Binding a mixed polar and nonpolar surface on H/ACA ribonucleoprotein complex subunit 2

A surface that mixes nonpolar side chains with charges and exposed backbone poses a chemical problem. A binder gains by covering the nonpolar parts, but any polar group it buries loses water and needs a new partner. The site studied here, on the eukaryotic H/ACA ribonucleoprotein complex subunit 2, was such a surface. It combined a proline-rich loop with a helical stretch bearing aromatic and acidic residues.

The target sequence was: MKRKTENEHQTDSSKKAKVDSDEFEKRLAFVQPFAQPLAGKKLTKRLFKLMELASEMKMLRRGVKEVVKALRKGEKGICVLAGDVTPFDVISHIPVFCEENEVLYCYVVDKASLGLASKTKRPTSVVFIPVAVKQKAEKHYVKCEKDLIQLVPVKTT

The starting design, a 92-residue minibinder, was: ESRLEEVLRLYEQLSEEQRRLFIEYVEEIFEMWDKYYEKLKEYLFRYKRAKGEFDEEKTRRQVRAFFERQLRMYLETQFKEHLLRFLRSFLQ

Predicted starting complex, target first:
């Protein structure tokens, strides 16, 4: 039986691939249309660092039920959602609850990365960072807050 | 706007069957937006009723404003990239 490398090989069509660009583009392909606003790479890294700090303080809330519960209680903070969650109605209602409760929010590209940033092996669809985290991680919290305000401008007039 | 010109250029390189699949893809995107609008109404109405704060006319305006903002953000940011990625998948 022949299972060794055959004469069929791709000659000369190799081009210099932008590995980081291709990886990012692959993940963007799975981002849902409703996932607005979407954080860029820099804001995503800042949010993940803040989430890590919040998790170490045992303050990070994860999952739809816990996040909705926090919003219903009127808790303030930052909500981070995964942009590749399907079907769309799993989390797509949460941003309108955030706006009702004056909570900053955005999407990041994927639930696997959000889960890893939340210190779990499971994909995570949504997390909530209570404003109390600001007391102990002010620099990281304020930087995220500033970026999010620019990403979703406060409507006036 | 170079991105719109690139979408048109790639579209013109497609076969008739590939053009049909692209149009179906675009239709699916906007069908999702229609379903999203209806689901937002359902969720926010239920939420406001549970809080004892329901005013139907005010809540409808809130849903509409939120939906229009979300749709505008999509159209201005990710929509073109989704189209370009889909078109390029046929040509590579």
């Amino acid at each position: 039986m022949k299972r060794k490398t055959e004469n069929e090989h791709q000659t000369d069509s190799s081009k210099k691939a932008k590995v980081d660009s291709d990886e990012f583009e692959k993940r963007l392909a799975f981002v849902q249309p409703f996932a607005q606003p979407l954080a860029g790479k820099k804001l995503t890294k800042r949010l993940f660092k803040l989430m890590e700090l919040a998790s170490e303080m045992k303050m990070l809330r994860r999952g739809v039920k816990e996040v909705v519960k926090a919003l219903r209680k009127g808790e303030k903070g930052i909500c981070v959602l995964a942009g590749d969650v399907t079907p769309f109605d799993v989390i797509s209602h949460i941003p309108v609850f955030c706006e009702e409760n004056e909570v900053l929010y955005c999407y990041v590209v994927d639930k696997a990365s959000l889960g890893l940033a939340s210190k779990t092996k499971r994909p995570t669809s949504v997390v909530f960072i209570p404003v109390a985290v600001k007391q102990k991680a002010e620099k990281h919290y304020v930087k995220c807050e500033k970026d999010l305000i620019q990403l979703v401008p406060v409507k006036t007039t | 706007e170079s991105r719109l010109e690139e979408v048109l250029r790639l579209y013109e390189q497609l076969s008739e069957e590939q053009r049909r699949l692209f149009i179906e893809y675009v239709e699916e995107i906007f069908e999702m937006w229609d379903k999203y609008y209806e689901k937002l109404k359902e969720y926010l109405f239920r939420y406001k009723r549970a809080k004892g704060e329901f005013d139907e006319e005010k809540t409808r305006r809130q849903v509409r404003a939120f939906f229009e903002r979300q749709l505008r953000m999509y159209l201005e940011t990710q929509f073109k990239e989704h189209l370009l990625r889909f078109l390029r998948s046929f040509l590579q």

All structures and binding effects described here were computed, and none was measured.

The binder's second helix lay across target P33, F34 and the stretch from F88 to E100. Its third helix ran from target E99 and E100 past the loop around Q36 to E25. Each variant was built on the running best, initially the starting design, and compared with it.

The variant K39H+L44S+M73W was predicted to bind far more weakly. In the second helix, H39 traded the lysine's packing on target F88 for hydrogen bonds to target S92, H93 and the D89 backbone, while S44 hardly reached target V96, which the leucine had covered. In the third helix, W73 kept the methionine's contacts with target Q36 and P37 and added V152 and P153. Uncovering V96 may have been costly, but the three effects could not be separated.

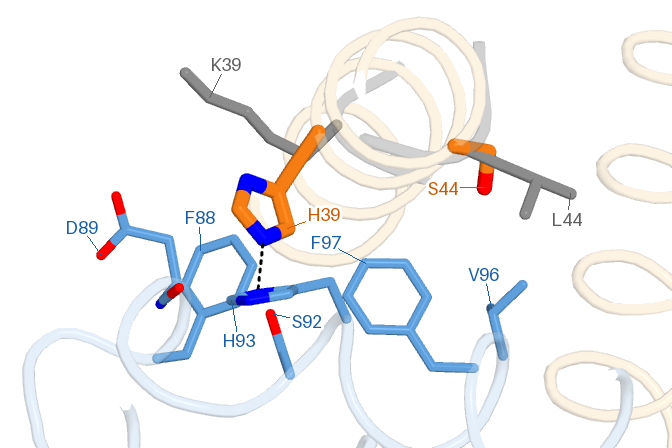
K39H and L44S near target F88, D89, S92, H93 and V96, with old side chains in gray, new ones in orange and target residues in blue. The close-ups each come from a single predicted structure, whose polar contacts are dashed; the discussion ignores those that don't recur across predictions.

Y36I underperformed in silico by a wide margin. The tyrosine, in the second helix, had rested against target F34, F88 and S92 and hydrogen-bonded to the S92 backbone. Isoleucine still touched both phenylalanines but no longer reached the serine. A short, branched side chain was probably a poor substitute for a flat ring with a polar tip.

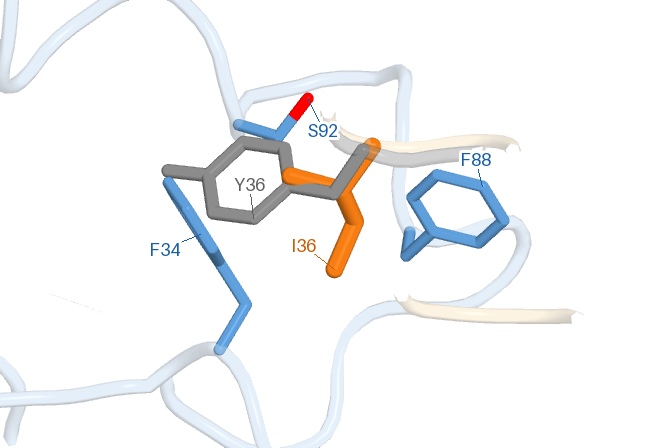
Y36I with target F34, F88 and S92.

For W33F, the predicted effect was negative. One turn earlier in the same helix, the tryptophan had covered target P33 and F34, whereas phenylalanine met only F34. Proline rings pack well against aromatic faces, so losing P33 was a plausible cause.

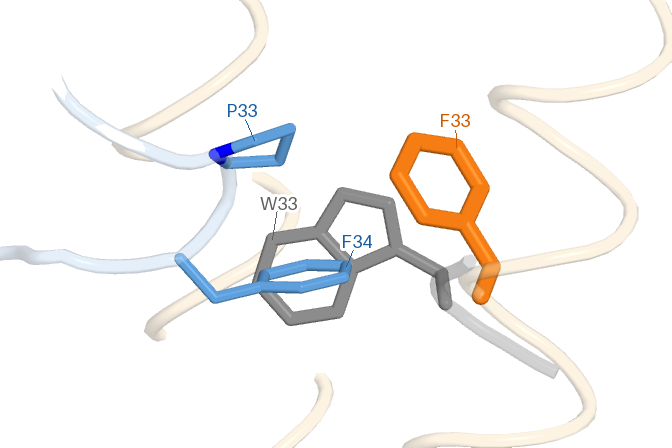
W33F beside target P33 and F34.

L44M+F66L+Q78L was predicted to bind more tightly, and it became the running best with all three mutations carried forward. M44 kept the leucine's contact with target V96 and extended to E100. In the third helix, L66 retained only target E99 from the phenylalanine's contacts with P95, V96 and E99. Farther along, Q78 had merely grazed the target, while L78 settled against its L28 and V31, a natural match of aliphatic groups. Binder Y43 also gained a hydrogen bond to target S92, and binder Y36 lost its bond to that residue's backbone. This variant alone could not assign the credit.

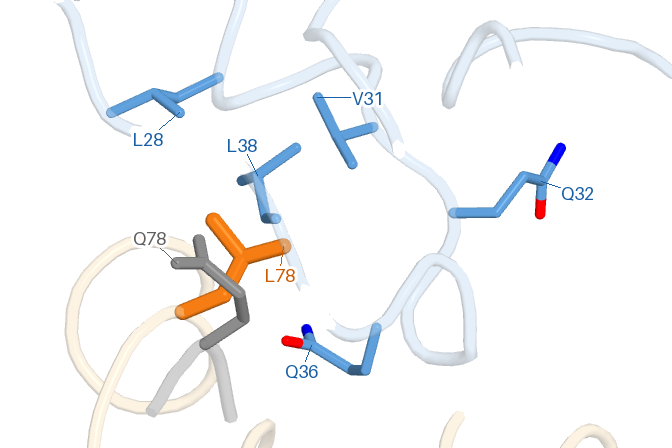
Q78L near target L28, V31, Q36 and L38.

The reversion L66F was computed to be strongly unfavorable. Phenylalanine recovered target P95 and V96 in addition to E99, yet binder Y43 lost target S92 and binder Y74 lost target Q36. The larger, rigid ring may have disturbed the seating of the two helices. Leucine was the better residue in this background, even though it touched less of the target.

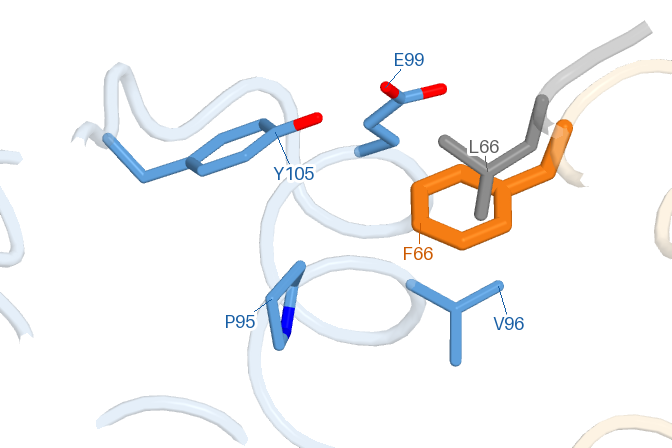
L66F with target P95, V96, E99 and Y105.

When W33F was made on the new running best, predicted binding was essentially unchanged. This time phenylalanine preserved both of the tryptophan's contacts, target P33 and F34, and binder I29 also reached P33. Together with the earlier result, this suggested that covering the proline mattered more than which ring covered it. Tryptophan was retained.

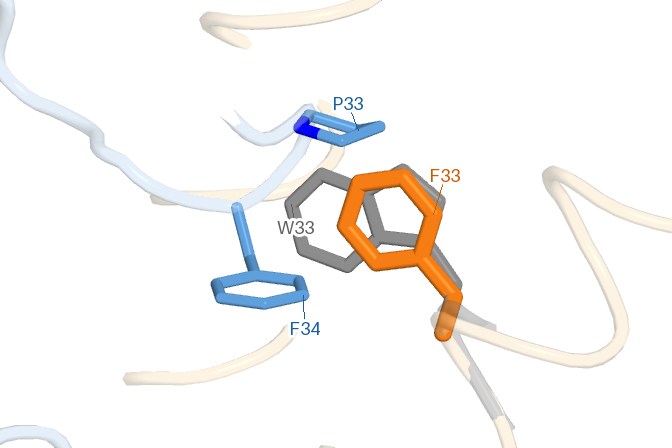
W33F next to target P33 and F34.

L66A was predicted to bind much more weakly. Leucine had leaned on target E99, but alanine was too short to do more than brush V96 and E99, and binder M44 lost target E100. With phenylalanine also disfavored, position 66 appeared to need an intermediate size, enough to fill the space without crowding it.

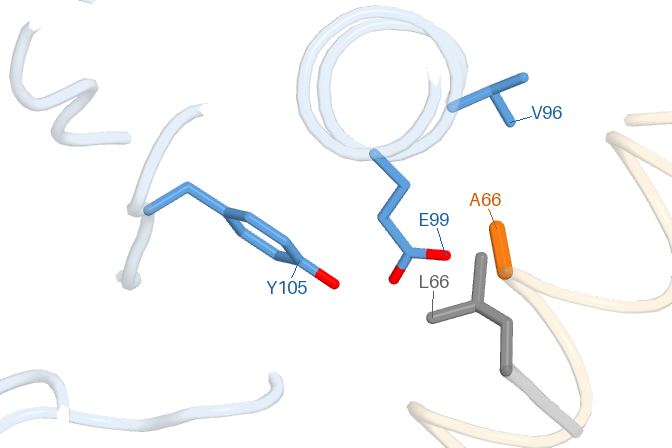
L66A near target V96, E99 and Y105.

Y36I, tried in this background, had a large negative predicted effect. Isoleucine again held target F34 and F88 but missed S92, and binder Q70 lost its hydrogen bond to the backbone of target Q36. The tyrosine had no hydrogen bond to S92 in this running best, so that bond could not account for the preference. Its shape and reach were likelier reasons.

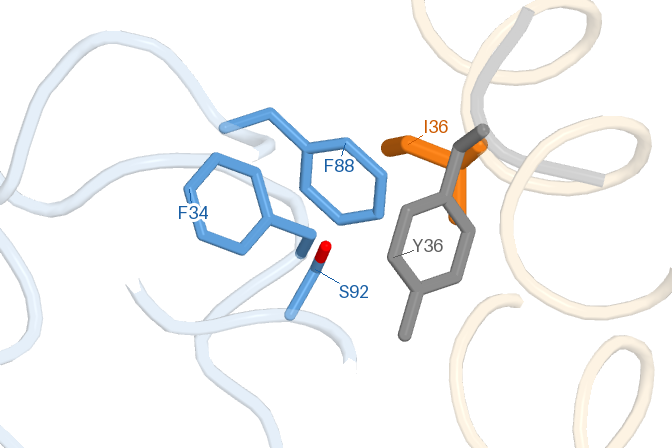
Y36I among target F34, F88 and S92.

K48Y outperformed the running best in silico and replaced it. Near the end of the second helix, the lysine had packed against target E100 and formed a salt bridge with it, whereas tyrosine offered the same carboxylate a hydrogen bond. Binder K39 gained a salt bridge with target D89, and binder L40 gained contact with target H93 and V96, although binder Y43 lost target S92. Exposed salt bridges often contribute little because water competes for both charges. The benefit may have come from the altered seating of the helix as much as from the new bond.

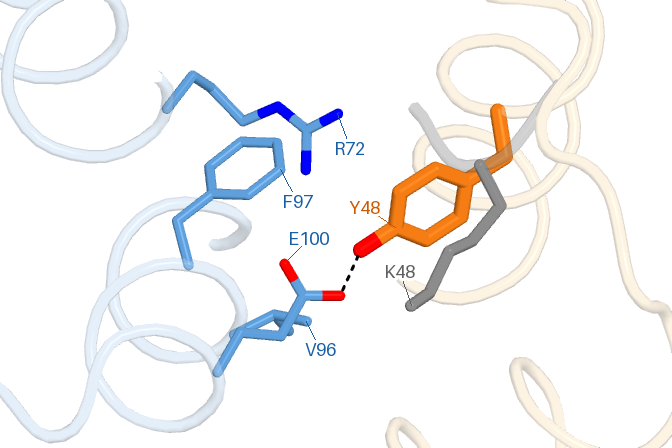
K48Y with target R72, V96, F97 and E100, the old binder laid onto the new pose.

Q70V was computed to be highly unfavorable. From the third helix, the glutamine had hydrogen-bonded to the backbone of target F34 and Q36. Valine touched both residues but could bond to neither, and binder L40 lost target H93 and V96. Backbone groups in a loop often lack internal partners, so covering them with hydrocarbon probably cost their hydration without compensation.

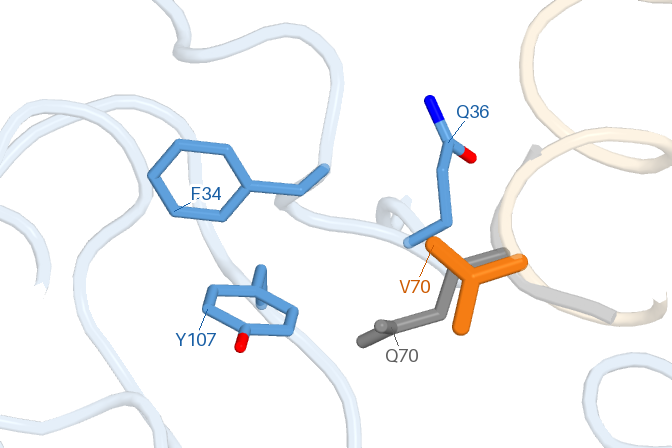
Q70V near target F34, Q36 and Y107.

The variant Y43F was predicted to bind more weakly. In the second helix, the tyrosine had both packed against target H93 and hydrogen-bonded to it. Phenylalanine kept the packing and added target V96, but lacked the hydroxyl for the bond. The extra nonpolar contact apparently did not make up for it.

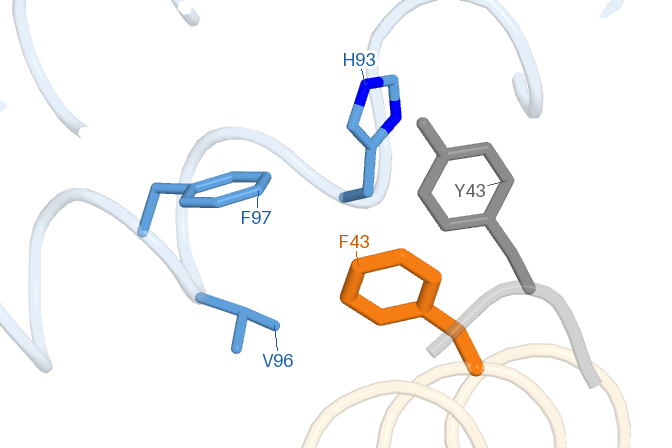
Y43F with target H93, V96 and F97.

For R85A, the predicted effect was neutral, and the running best stood. The arginine, late in the third helix, had rested on target A29, while alanine made no lasting contact. This peripheral contact seemed dispensable.

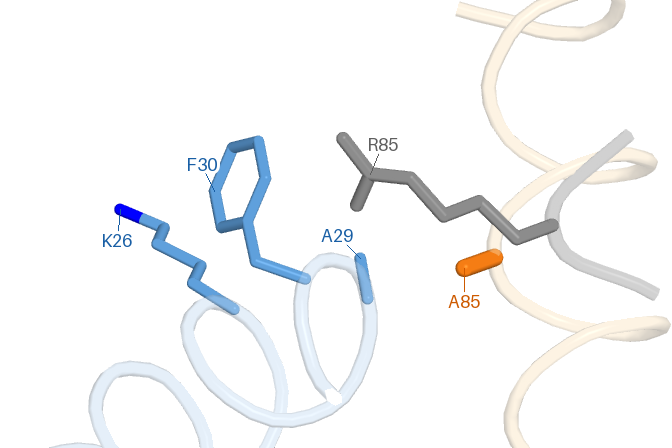
R85A near target K26, A29 and F30.

W33F+Q70V+E81V underperformed severely in silico, and the binder adopted a different pose. F33 kept target F34 but lost P33. V70 gave up the glutamine's backbone hydrogen bonds and lay against target F34, F88 and D89. E81 had been close to the like charge of target E25, but V81 ended up at target E99, on the other side of the site. Losing the Q70 bonds may have freed the binder to shift, and the value of removing the charge repulsion could not be judged.

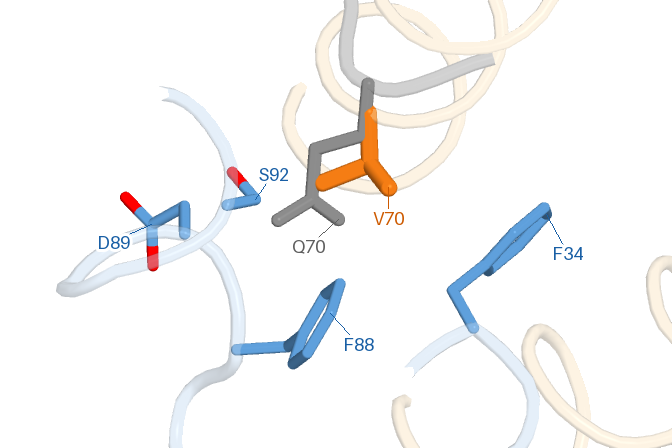
Q70V with target F34, F88, D89 and S92, the old binder laid onto the new pose.

With Y48 in place, Y36I was computed to be unfavorable, though less so than before. Isoleucine again retained target F34 and F88 and lost S92, while binder M32 lost target F34 and binder Q62 lost its hydrogen bond to target E100. The preference for tyrosine had thus held across three backgrounds.

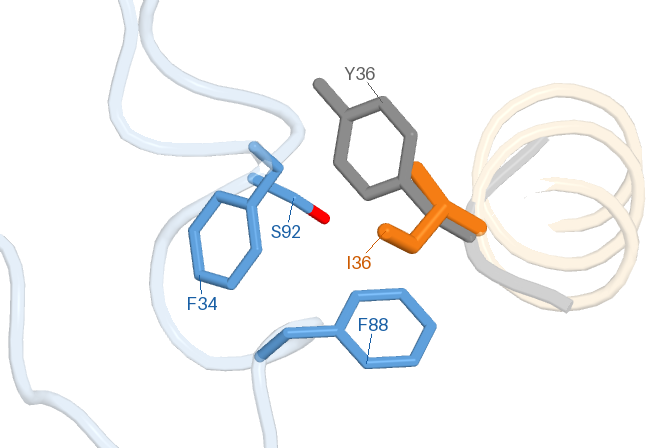
Y36I facing target F34, F88 and S92.

W33F+F54L+Q70V was predicted to bind far more weakly. F33 maintained the contacts with target P33 and F34, and position 54, in a binder loop, had no steady contact as either residue. V70 again replaced hydrogen bonds to the backbone of target F34 and Q36 with simple packing. Q70V alone had done comparable harm, making it the likeliest cause.

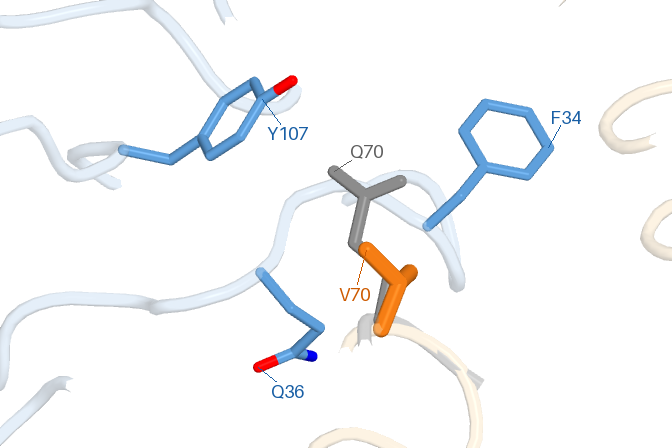
Q70V beside target F34, Q36 and Y107.

H82A performed about as well as the running best in silico and was not adopted. The histidine, in the third helix, had touched target P33 and hydrogen-bonded to the backbone of target L28 and V31, and alanine kept none of this. The contacts did not explain why these bonds were expendable when those of Q70 were not, though water may replace them more easily at the rim. Binder Y36 also lost target S92 here, suggesting that this contact was not the tyrosine's whole contribution.

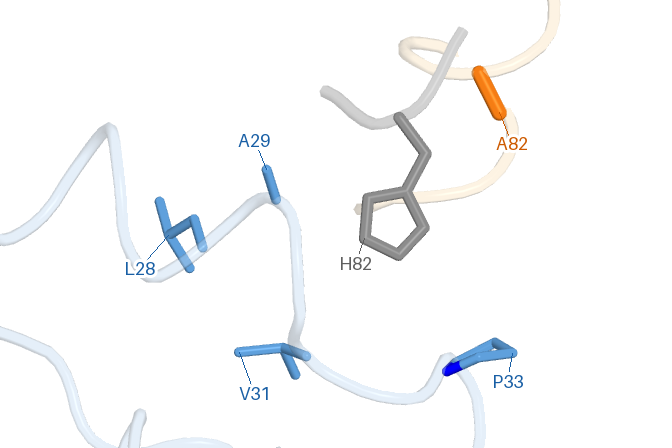
H82A near target L28, A29, V31 and P33.

The predicted effect of W33F+Y36I+Q62R was strongly negative. F33 still covered target P33 and F34, and I36 again fell short of target S92. In the third helix, R62 turned the glutamine's hydrogen bond with target E100 into a salt bridge, while binder Y43 lost its bond to target H93. Y36I probably contributed, given its behavior alone, and the arginine's own effect remained unknown.

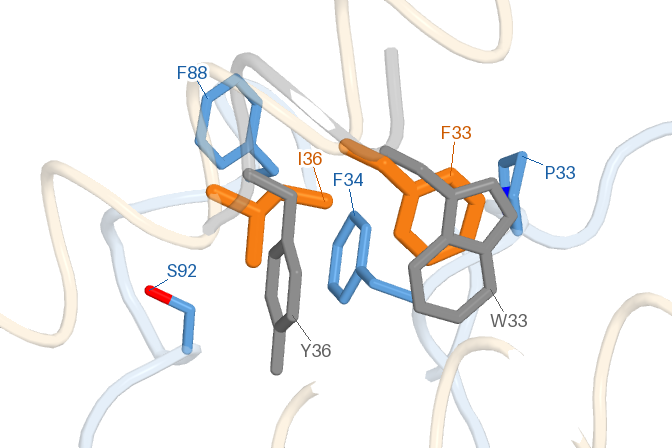
Y36I and W33F with target P33, F34, F88 and S92.

The best design overall carried L44M+F66L+Q78L+K48Y. It was predicted to bind more tightly than the starting design, and its interface was modelled with confidence.

Its sequence was: ESRLEEVLRLYEQLSEEQRRLFIEYVEEIFEMWDKYYEKLKEYMFRYYRAKGEFDEEKTRRQVRALFERQLRMYLETLFKEHLLRFLRSFLQ

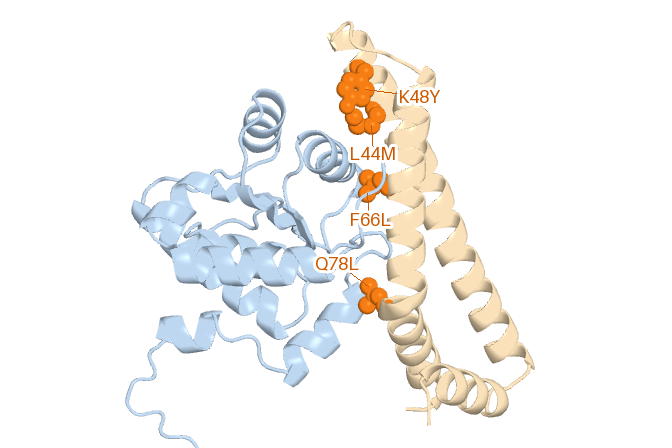
The final complex, with the target in pale blue, the binder in pale orange and side chains that differ from the start as orange spheres.

On this target, the predictions favored a binder that combined well-fitted packing with a few polar anchors. The clearest needs were Y36 against target F34, F88 and S92, the amide of Q70 bonded to the backbone of target F34 and Q36, and a medium-sized leucine at 66, which finally sat on target P95 and V96. Tyrosines were preferred at 43 and 48, where they hydrogen-bonded to target H93 and E100. An aromatic ring at 33 served well provided it covered target P33 as well as F34. M44 over target H93, V96 and F97, and L78 against target L28 and V31, suited their surroundings, though neither was tested alone. Binder H82 and R85 could each be trimmed to alanine with little predicted change.

The predictions argued against short, branched hydrocarbons at 36 or 70, against a much larger or much smaller residue at 66, and against removing the hydroxyl at 43.